Shaping a minibinder against a PTS sugar transporter subunit IIA

The target was subunit IIA of a PTS sugar transporter from Bacillaceae: MEAISFENIRVNENIHSQLEAFNRIAELAISNGIANSKPAIVDGLLGREAESTTGFMDGFAIPHTKSSEIKKPSVIILKSTNGIEWNSLDGSPVRFIISLLVPEEDAGTTHLTLLSSLSRILIRSEVRDQLINASSASEIVEILSSVMKNT

The starting design was an 81-residue minibinder: MARAAREEDEREEEEERKIFLLVKFLYNYLKSFLPSHNDDEDGEVVRSFRKLVEEILKETTPSAVVRQYLAEIERILAELQ

The two are predicted to dock like this:
């Protein structure tokens, strides 16, 4: 999956709040050339979250936004050493964040195919366990590449 | 054995819980990110979601609430055609 790359993955992050996570996502998006405006990304993530939680299950969240300030469809992954309150659907604190950043012009259906593929993977408990136990960005890329190839 | 039957019941309940959480999340995503600029002219999105729904339906007999969410998801996807 071209949208998932090593440089957009951070493990061992010390994140204590959802807002801190959104700021970290935006910082990485800027530094990696994904976006032009940190405030646009943070405001977009907050705006989407206000509609309904993006906390998925068992410590996973998929915060997402689309914006004209995003240059290319991208996935940013943050793995936190702390559980983060997210009002998740299952009430669990979040530790594994998979953020989808979508350009406004290319907001059509591309991200829906990506979401569908991720959902088929993340419903599998063995995959969630592998991701939670991964200790490096390289491991996470390998896990996701291997599983998505078989779907 | 009562233990084996109980363990199977617990597995089914956990599977239904996972399916409910996934379907609710997907519905919320689609409502928020409903495509307004493009349609699925090649049918790739509809096919991808249909595979997901088929896997869900083969894994469990969904509750009434899950069926309602799935129907809404199918309705939203049909608008991409």
């Amino acid at each position: 999956m071209e949208a998932i790359s090593f440089e957009n993955i951070r493990v061992n992050e010390n994140i204590h709040s959802q807002l801190e996570a959104f700021n970290r996502i935006a910082e990485l998006a800027i530094s990696n050339g994904i976006a032009n405006s940190k405030p646009a990304i943070v405001d977009g993530l907050l705006g989407r979250e206000a509609e309904s939680t993006t906390g998925f299950m068992d410590g996973f969240a998929i915060p997402h936004t689309k914006s004209s300030e995003i240059k290319k469809p991208s996935v940013i992954i943050l793995k936190s050493t702390n559980g983060i309150e997210w009002n998740s659907l299952d009430g669990s604190p979040v530790r594994f964040i998979i953020s989808l950043l979508v350009p406004e012009e290319d907001a059509g259906t591309t991200h829906l195919t990506l979401l569908s593929s991720l959902s088929r993977i993340l419903i599998r408990s063995e995959v969630r366990d592998q991701l939670i136990n991964a200790s490096s960005a390289s491991e996470i890329v390998e896990i996701l590449s291997s599983v998505m190839k078989n779907t | 054995m009562a233990r084996a039957a109980r363990e199977e019941d617990e597995r089914e309940e956990e599977e239904e819980r996972k399916i409910f959480l996934l379907v609710k999340f997907l519905y919320n995503y689609l409502k928020s990110f409903l495509p307004s600029h493009n349609d699925d002219e090649d049918g790739e999105v509809v096919r991808s979601f249909r595979k997901l729904v088929e896997e869900i339906l083969k894994e469990t007999t969904p509750s009434a609430v899950v069926r309602q969410y799935l129907a809404e998801i199918e309705r939203i996807l049909a608008e991409l055609q």

The site combined a helical stretch of the target, including H111, L112, L115, R120 and I123, with strand residues H64 and K66, loops carrying F56, M57, I62 and L89, and a polar patch around R48. The binder's first helix supplied most of the starting contacts, including those of L21, L22, F25, Y29 and F33, while its second helix added V45, F49 and E55. All structures and effects on binding described here were computed, and none was tested by experiment. Each variant was built on the best design so far, the current lead, and compared with it.

With K18->Q/I19->G/S32->T, binding was predicted to be comparable to that of the starting design. The binder's Q18 still rested on target M57, without the lysine's positive charge near target R128. G19 gave up the contact with target I123, and T32 stayed against target R48 but lost the hydrogen bonds to R48 and E51. Either these changes mattered little or they offset one another. The swaps were not kept.

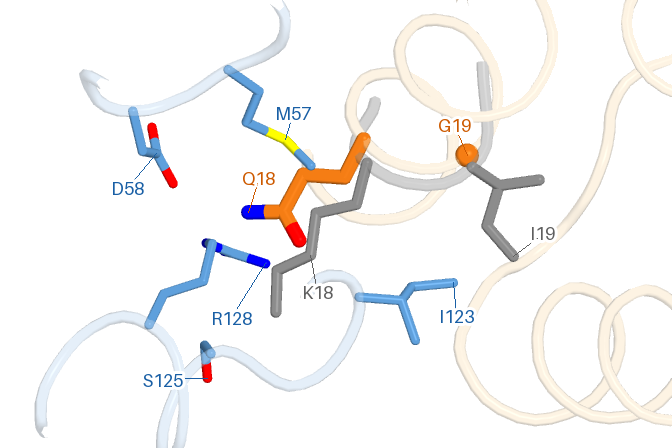
K18->Q and I19->G near target M57, D58, I123 and R128, with old side chains in gray, new ones in orange and target residues in blue. In every panel, a dashed line is a polar contact in that particular model; the text follows the consensus of the predictions, so the two can differ.

For L26->F, the modeled binding was far weaker than the current lead's. The leucine, on the first helix, had lain against target L115, and the variant could not be placed on the target with confidence. A rigid aromatic ring may have been too bulky for that space.

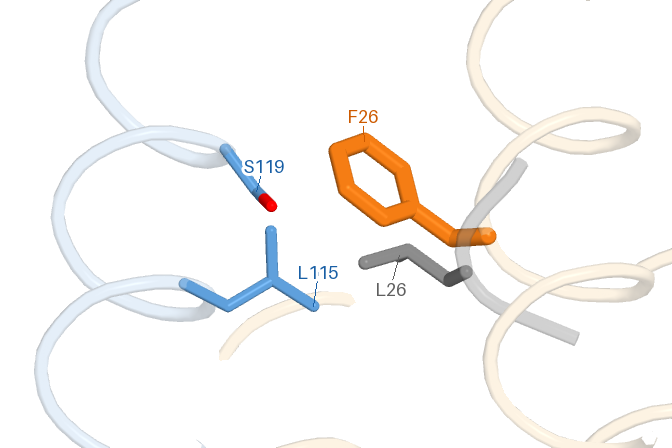
L26->F beside target L115 and S119.

The S48->Q variant looked like a worse binder in the predictions. The serine, on the second helix, had no lasting target contact, whereas the glutamine hydrogen-bonded to target T113, and binder F49 gained a contact with target L115. These gains did not explain the decline, but they showed that an added hydrogen bond need not improve a design.

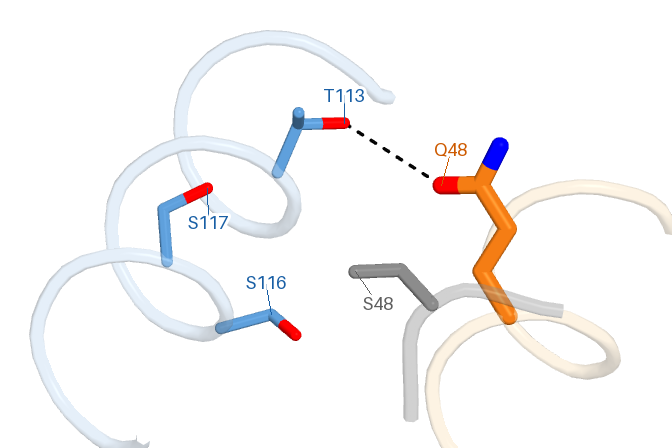
S48->Q with target T113, S116 and S117.

When E41->A was made, binding was expected to be poorer. Neither side chain at this loop position held a steady contact with the target. Elsewhere, binder K18 gained a salt bridge to target D58, L26 and E55 picked up packing, and N28 left target S52. These scattered changes offered no clear cause.

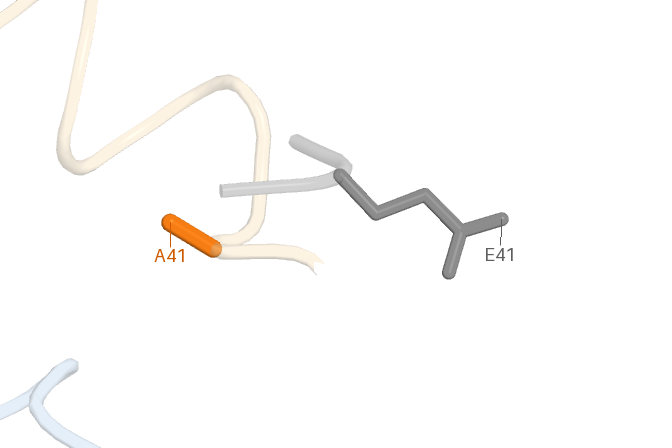
E41->A, with the old binder laid onto the new pose and no target residue close enough to draw.

Binding of the N28->F variant was computed to be much weaker than the lead's. The asparagine, on the first helix, had touched target S52, and with phenylalanine no reliable pose emerged. The ring was perhaps too large for this spot near target R48 and L89.

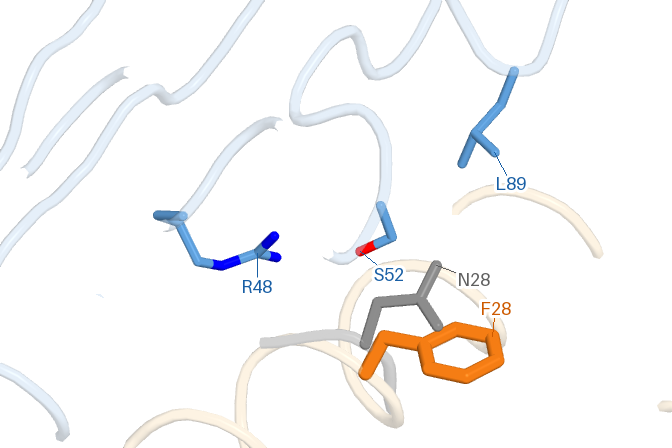
N28->F among target R48, S52 and L89.

The K18->E variant came out as a poorer predicted binder. The glutamate kept the contact with target M57 and turned the like-charge approach to target R128 into a salt bridge, but it also sat close to the negative target D58. With both charges nearby, reversing the binder's charge probably traded one repulsion for another.

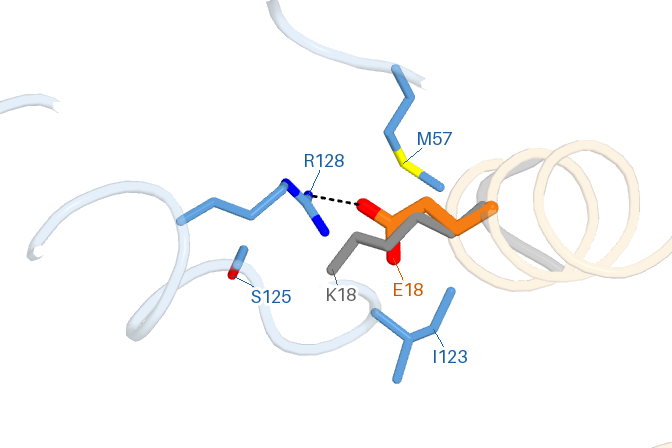
K18->E near target M57, I123, S125 and R128.

With L21->E, binding was likely to be far poorer, and the model found no dependable pose. The leucine had nestled against target M57, L89 and D90. A carboxylate there would be costly to strip of water and could repel D90, which plausibly accounted for the loss.

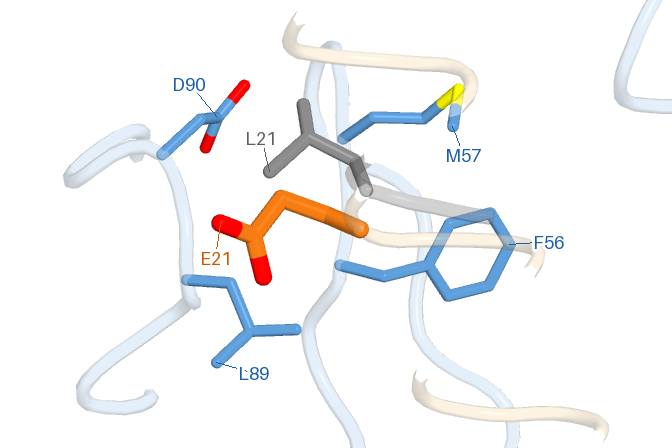
L21->E facing target F56, M57, L89 and D90.

The E44->Q variant was modeled to bind about as strongly as the lead. On the second helix, the glutamine reached target T109, which the glutamate had not steadily touched, and binder E55 settled against target R120. These additions brought no clear benefit, and the swap was left behind.

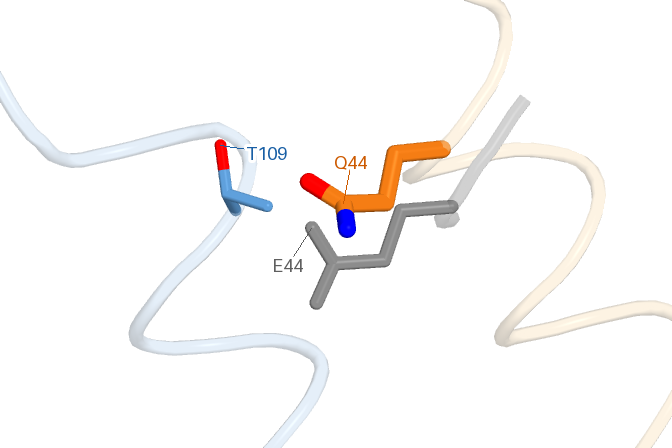
E44->Q near target T109, with the old binder laid onto the new pose.

The R17->M variant looked like a weaker binder in the model. The arginine, on the first helix, had only grazed target D58 and D90, and the methionine made no persistent contact. A positive charge near those aspartates may have helped even without a firm salt bridge.

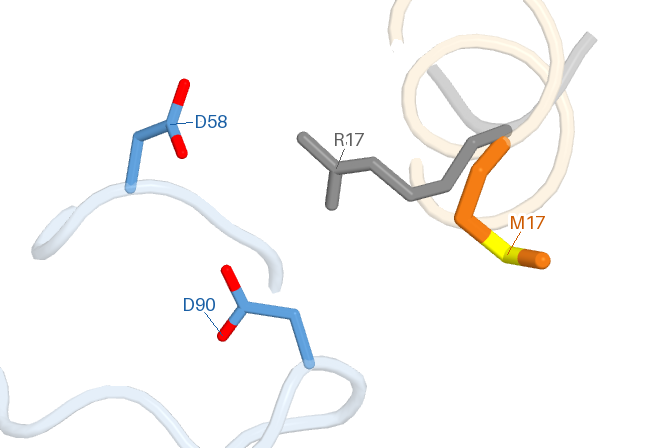
R17->M near target D58 and D90.

When F25->Y/L30->I/L80->K was made, predicted binding fell sharply and no trustworthy pose remained. Binder F25 had sat against target T54, F56 and I62, while L30 and L80 had no steady target contacts. That made the tyrosine a suspect, although the other swaps could have disturbed the binder's own packing.

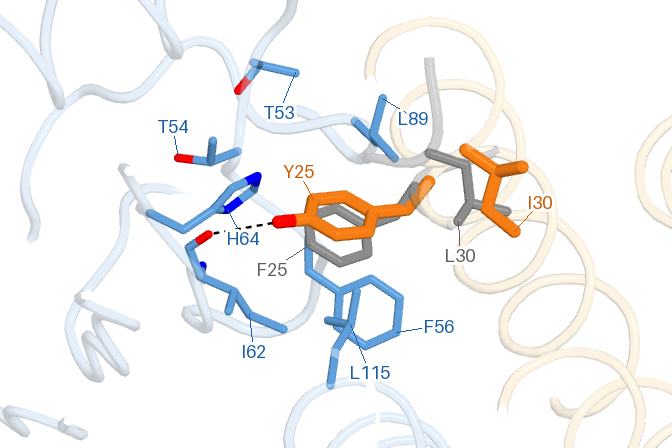
F25->Y and L30->I with target T54, F56, I62, H64 and L115.

For F33->Y/L34->E/E55->S, the computed binding was weaker than the lead's. Binder F33 had lain against target H64, T65, K66 and H111, but Y33 met G108 and L112 instead. E34 lost the leucine's light touch on target K66, and S55 still contacted target R120 but without a salt bridge. The pose shifted, and binder K24, F25 and N28 lost contacts while K18 and L26 gained some. No single swap could be blamed.

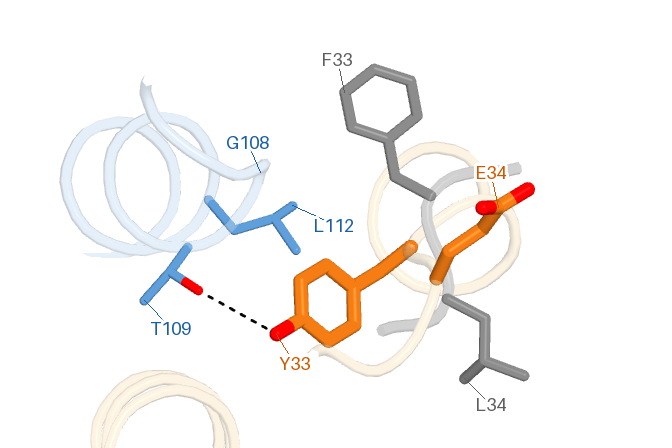
F33->Y and L34->E near target G108, T109 and L112, with the old binder laid onto the new pose.

The F25->Y variant appeared to be a far worse binder in the predictions, again without a credible pose. One added hydroxyl was therefore enough to produce a loss like that of the earlier triple swap containing it. The largely nonpolar pocket at target F56 and I62 probably lacked room or a hydrogen-bond partner for that group.

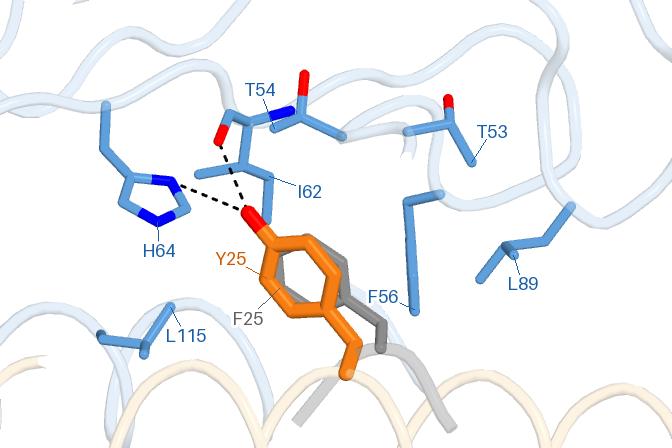
F25->Y among target T54, F56, I62 and H64.

With L22->F/N28->L/E41->A, binding was predicted to be better, and this variant became the current lead. Binder L22 had contacted target F56 and I123, and F22 kept both while extending to M57, S119 and L122. L28 only brushed target R48, S52 and L89, and A41 lightly touched target T109 and L112. Elsewhere in the binder, K18 paired with target D58, L30 met L115 and D42 met T109, while F33 left K66. Fuller coverage of a hydrophobic patch by F22 was an attractive explanation, especially since E41->A alone had fared worse, but the ring was never tested by itself.

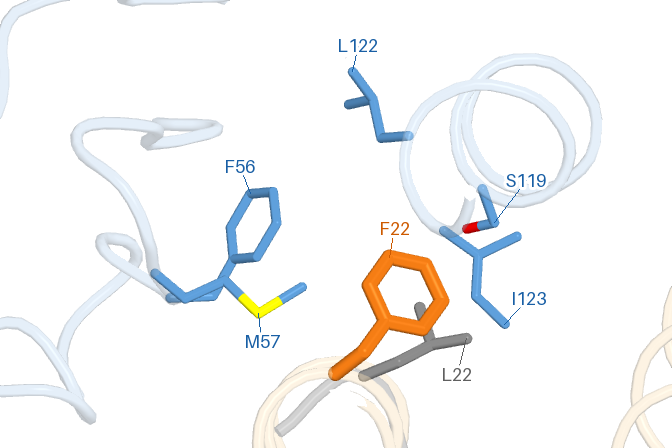
L22->F against target F56, M57, S119, L122 and I123.

The F25->Y/L28->F/E55->M variant was computed to bind far less strongly than the new lead. Y25 left the pocket at target T54, F56 and I62, hydrogen-bonding to R48 and leaning on L89 instead. F28 had no stable contact, and M55 exchanged the salt bridge to target R120 for packing on I123 and R124. Binder I19, L21 and K24 also lost contacts. The result agreed with the earlier single swaps to Y25 and F28, and left the methionine's effect unknown.

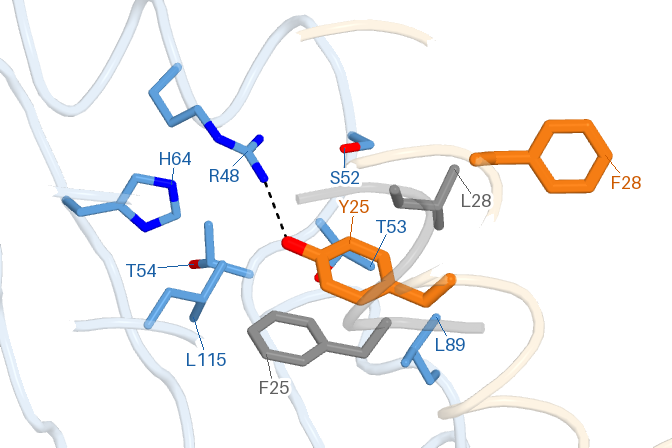
F25->Y and L28->F with target R48, S52, T54, H64 and L89.

The F22->N/L28->F/V45->L variant also looked like a much poorer binder, and its modeled position was unreliable. It put a small polar side chain where F22 had covered the patch around target F56 and I123, brought back the ring at 28, and enlarged V45, which had fitted against target L112 and T113. Any of these could have contributed.

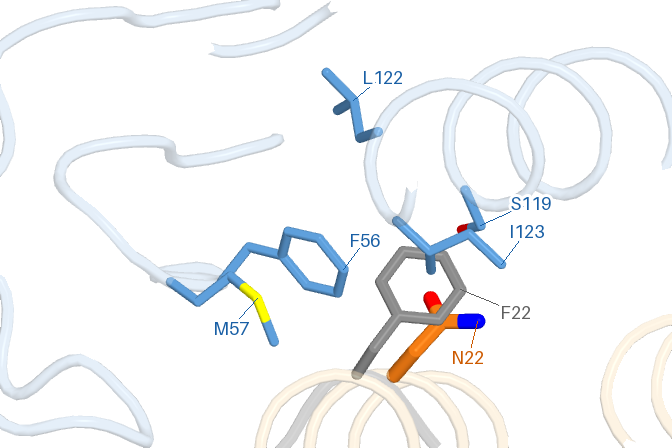
F22->N facing target F56, M57, S119, L122 and I123.

When S48->Q was made on the current lead, binding was expected to be far better, and the swap was kept. In this lead, S48 had hydrogen-bonded to target S116 and made a backbone hydrogen bond with R120, whereas Q48 had no steady target contact. Binder F25 gained target L122, L28 gained S52 and a backbone hydrogen bond with R48, and K18 moved away from target M57, D58 and R128. The benefit may have come indirectly, from a reseating of the first helix. Since the same swap had been unfavorable in the starting design, its value evidently depended on the surrounding sequence.

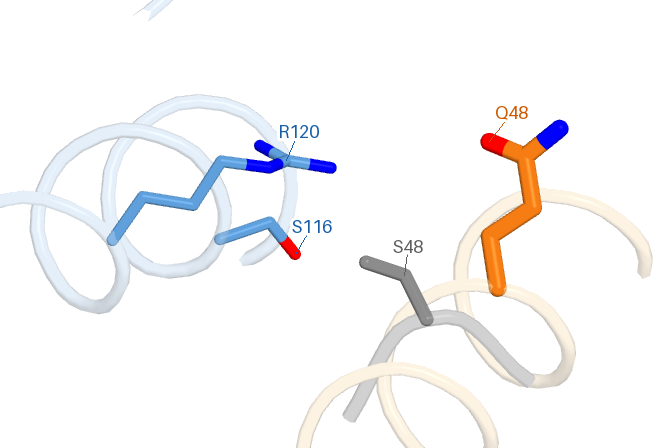
S48->Q near target S116 and R120.

The best design overall carried L22->F/N28->L/E41->A/S48->Q. It had a confidently modeled interface and was predicted to bind far better than the start. Its sequence was: MARAAREEDEREEEEERKIFLFVKFLYLYLKSFLPSHNDDADGEVVRQFRKLVEEILKETTPSAVVRQYLAEIERILAELQ

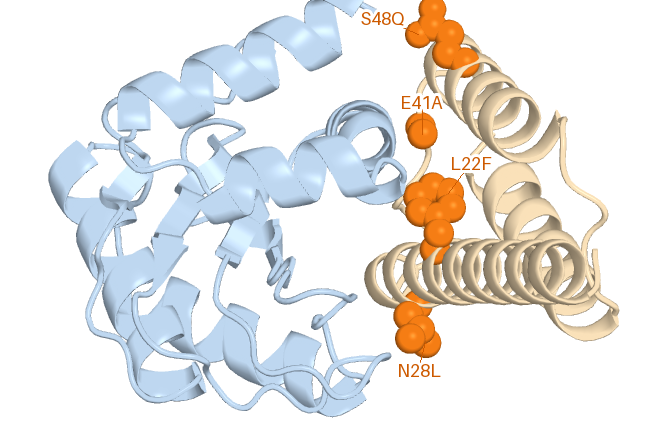
The final complex, with the target in pale blue, the binder in pale orange and side chains that differ from the start as orange spheres.

For this target, the predictions favored a hydrophobic face on the binder's first helix: leucine at 21 against target M57 and L89, phenylalanine at 22 against F56 and I123, phenylalanine at 25 against F56, I62 and L122, and leucine at 26 against L115. Binder Y29 and S32 added hydrogen bonds to target H111 and R48, respectively, and F33 rested on H111. Binder V45, V46, F49, L77 and L80 gathered around target L112, and D39 formed a salt bridge with target K66, though none of these was varied alone.

The predictions argued against glutamate at binder positions 18 and 21, tyrosine at 25, phenylalanine at 26 or 28, and replacing R17 with methionine. They favored alanine at 41 and glutamine at 48 only in the company of F22 and L28. Overall, well-fitted nonpolar side chains appeared to serve this site better than extra hydrogen bonds or salt bridges.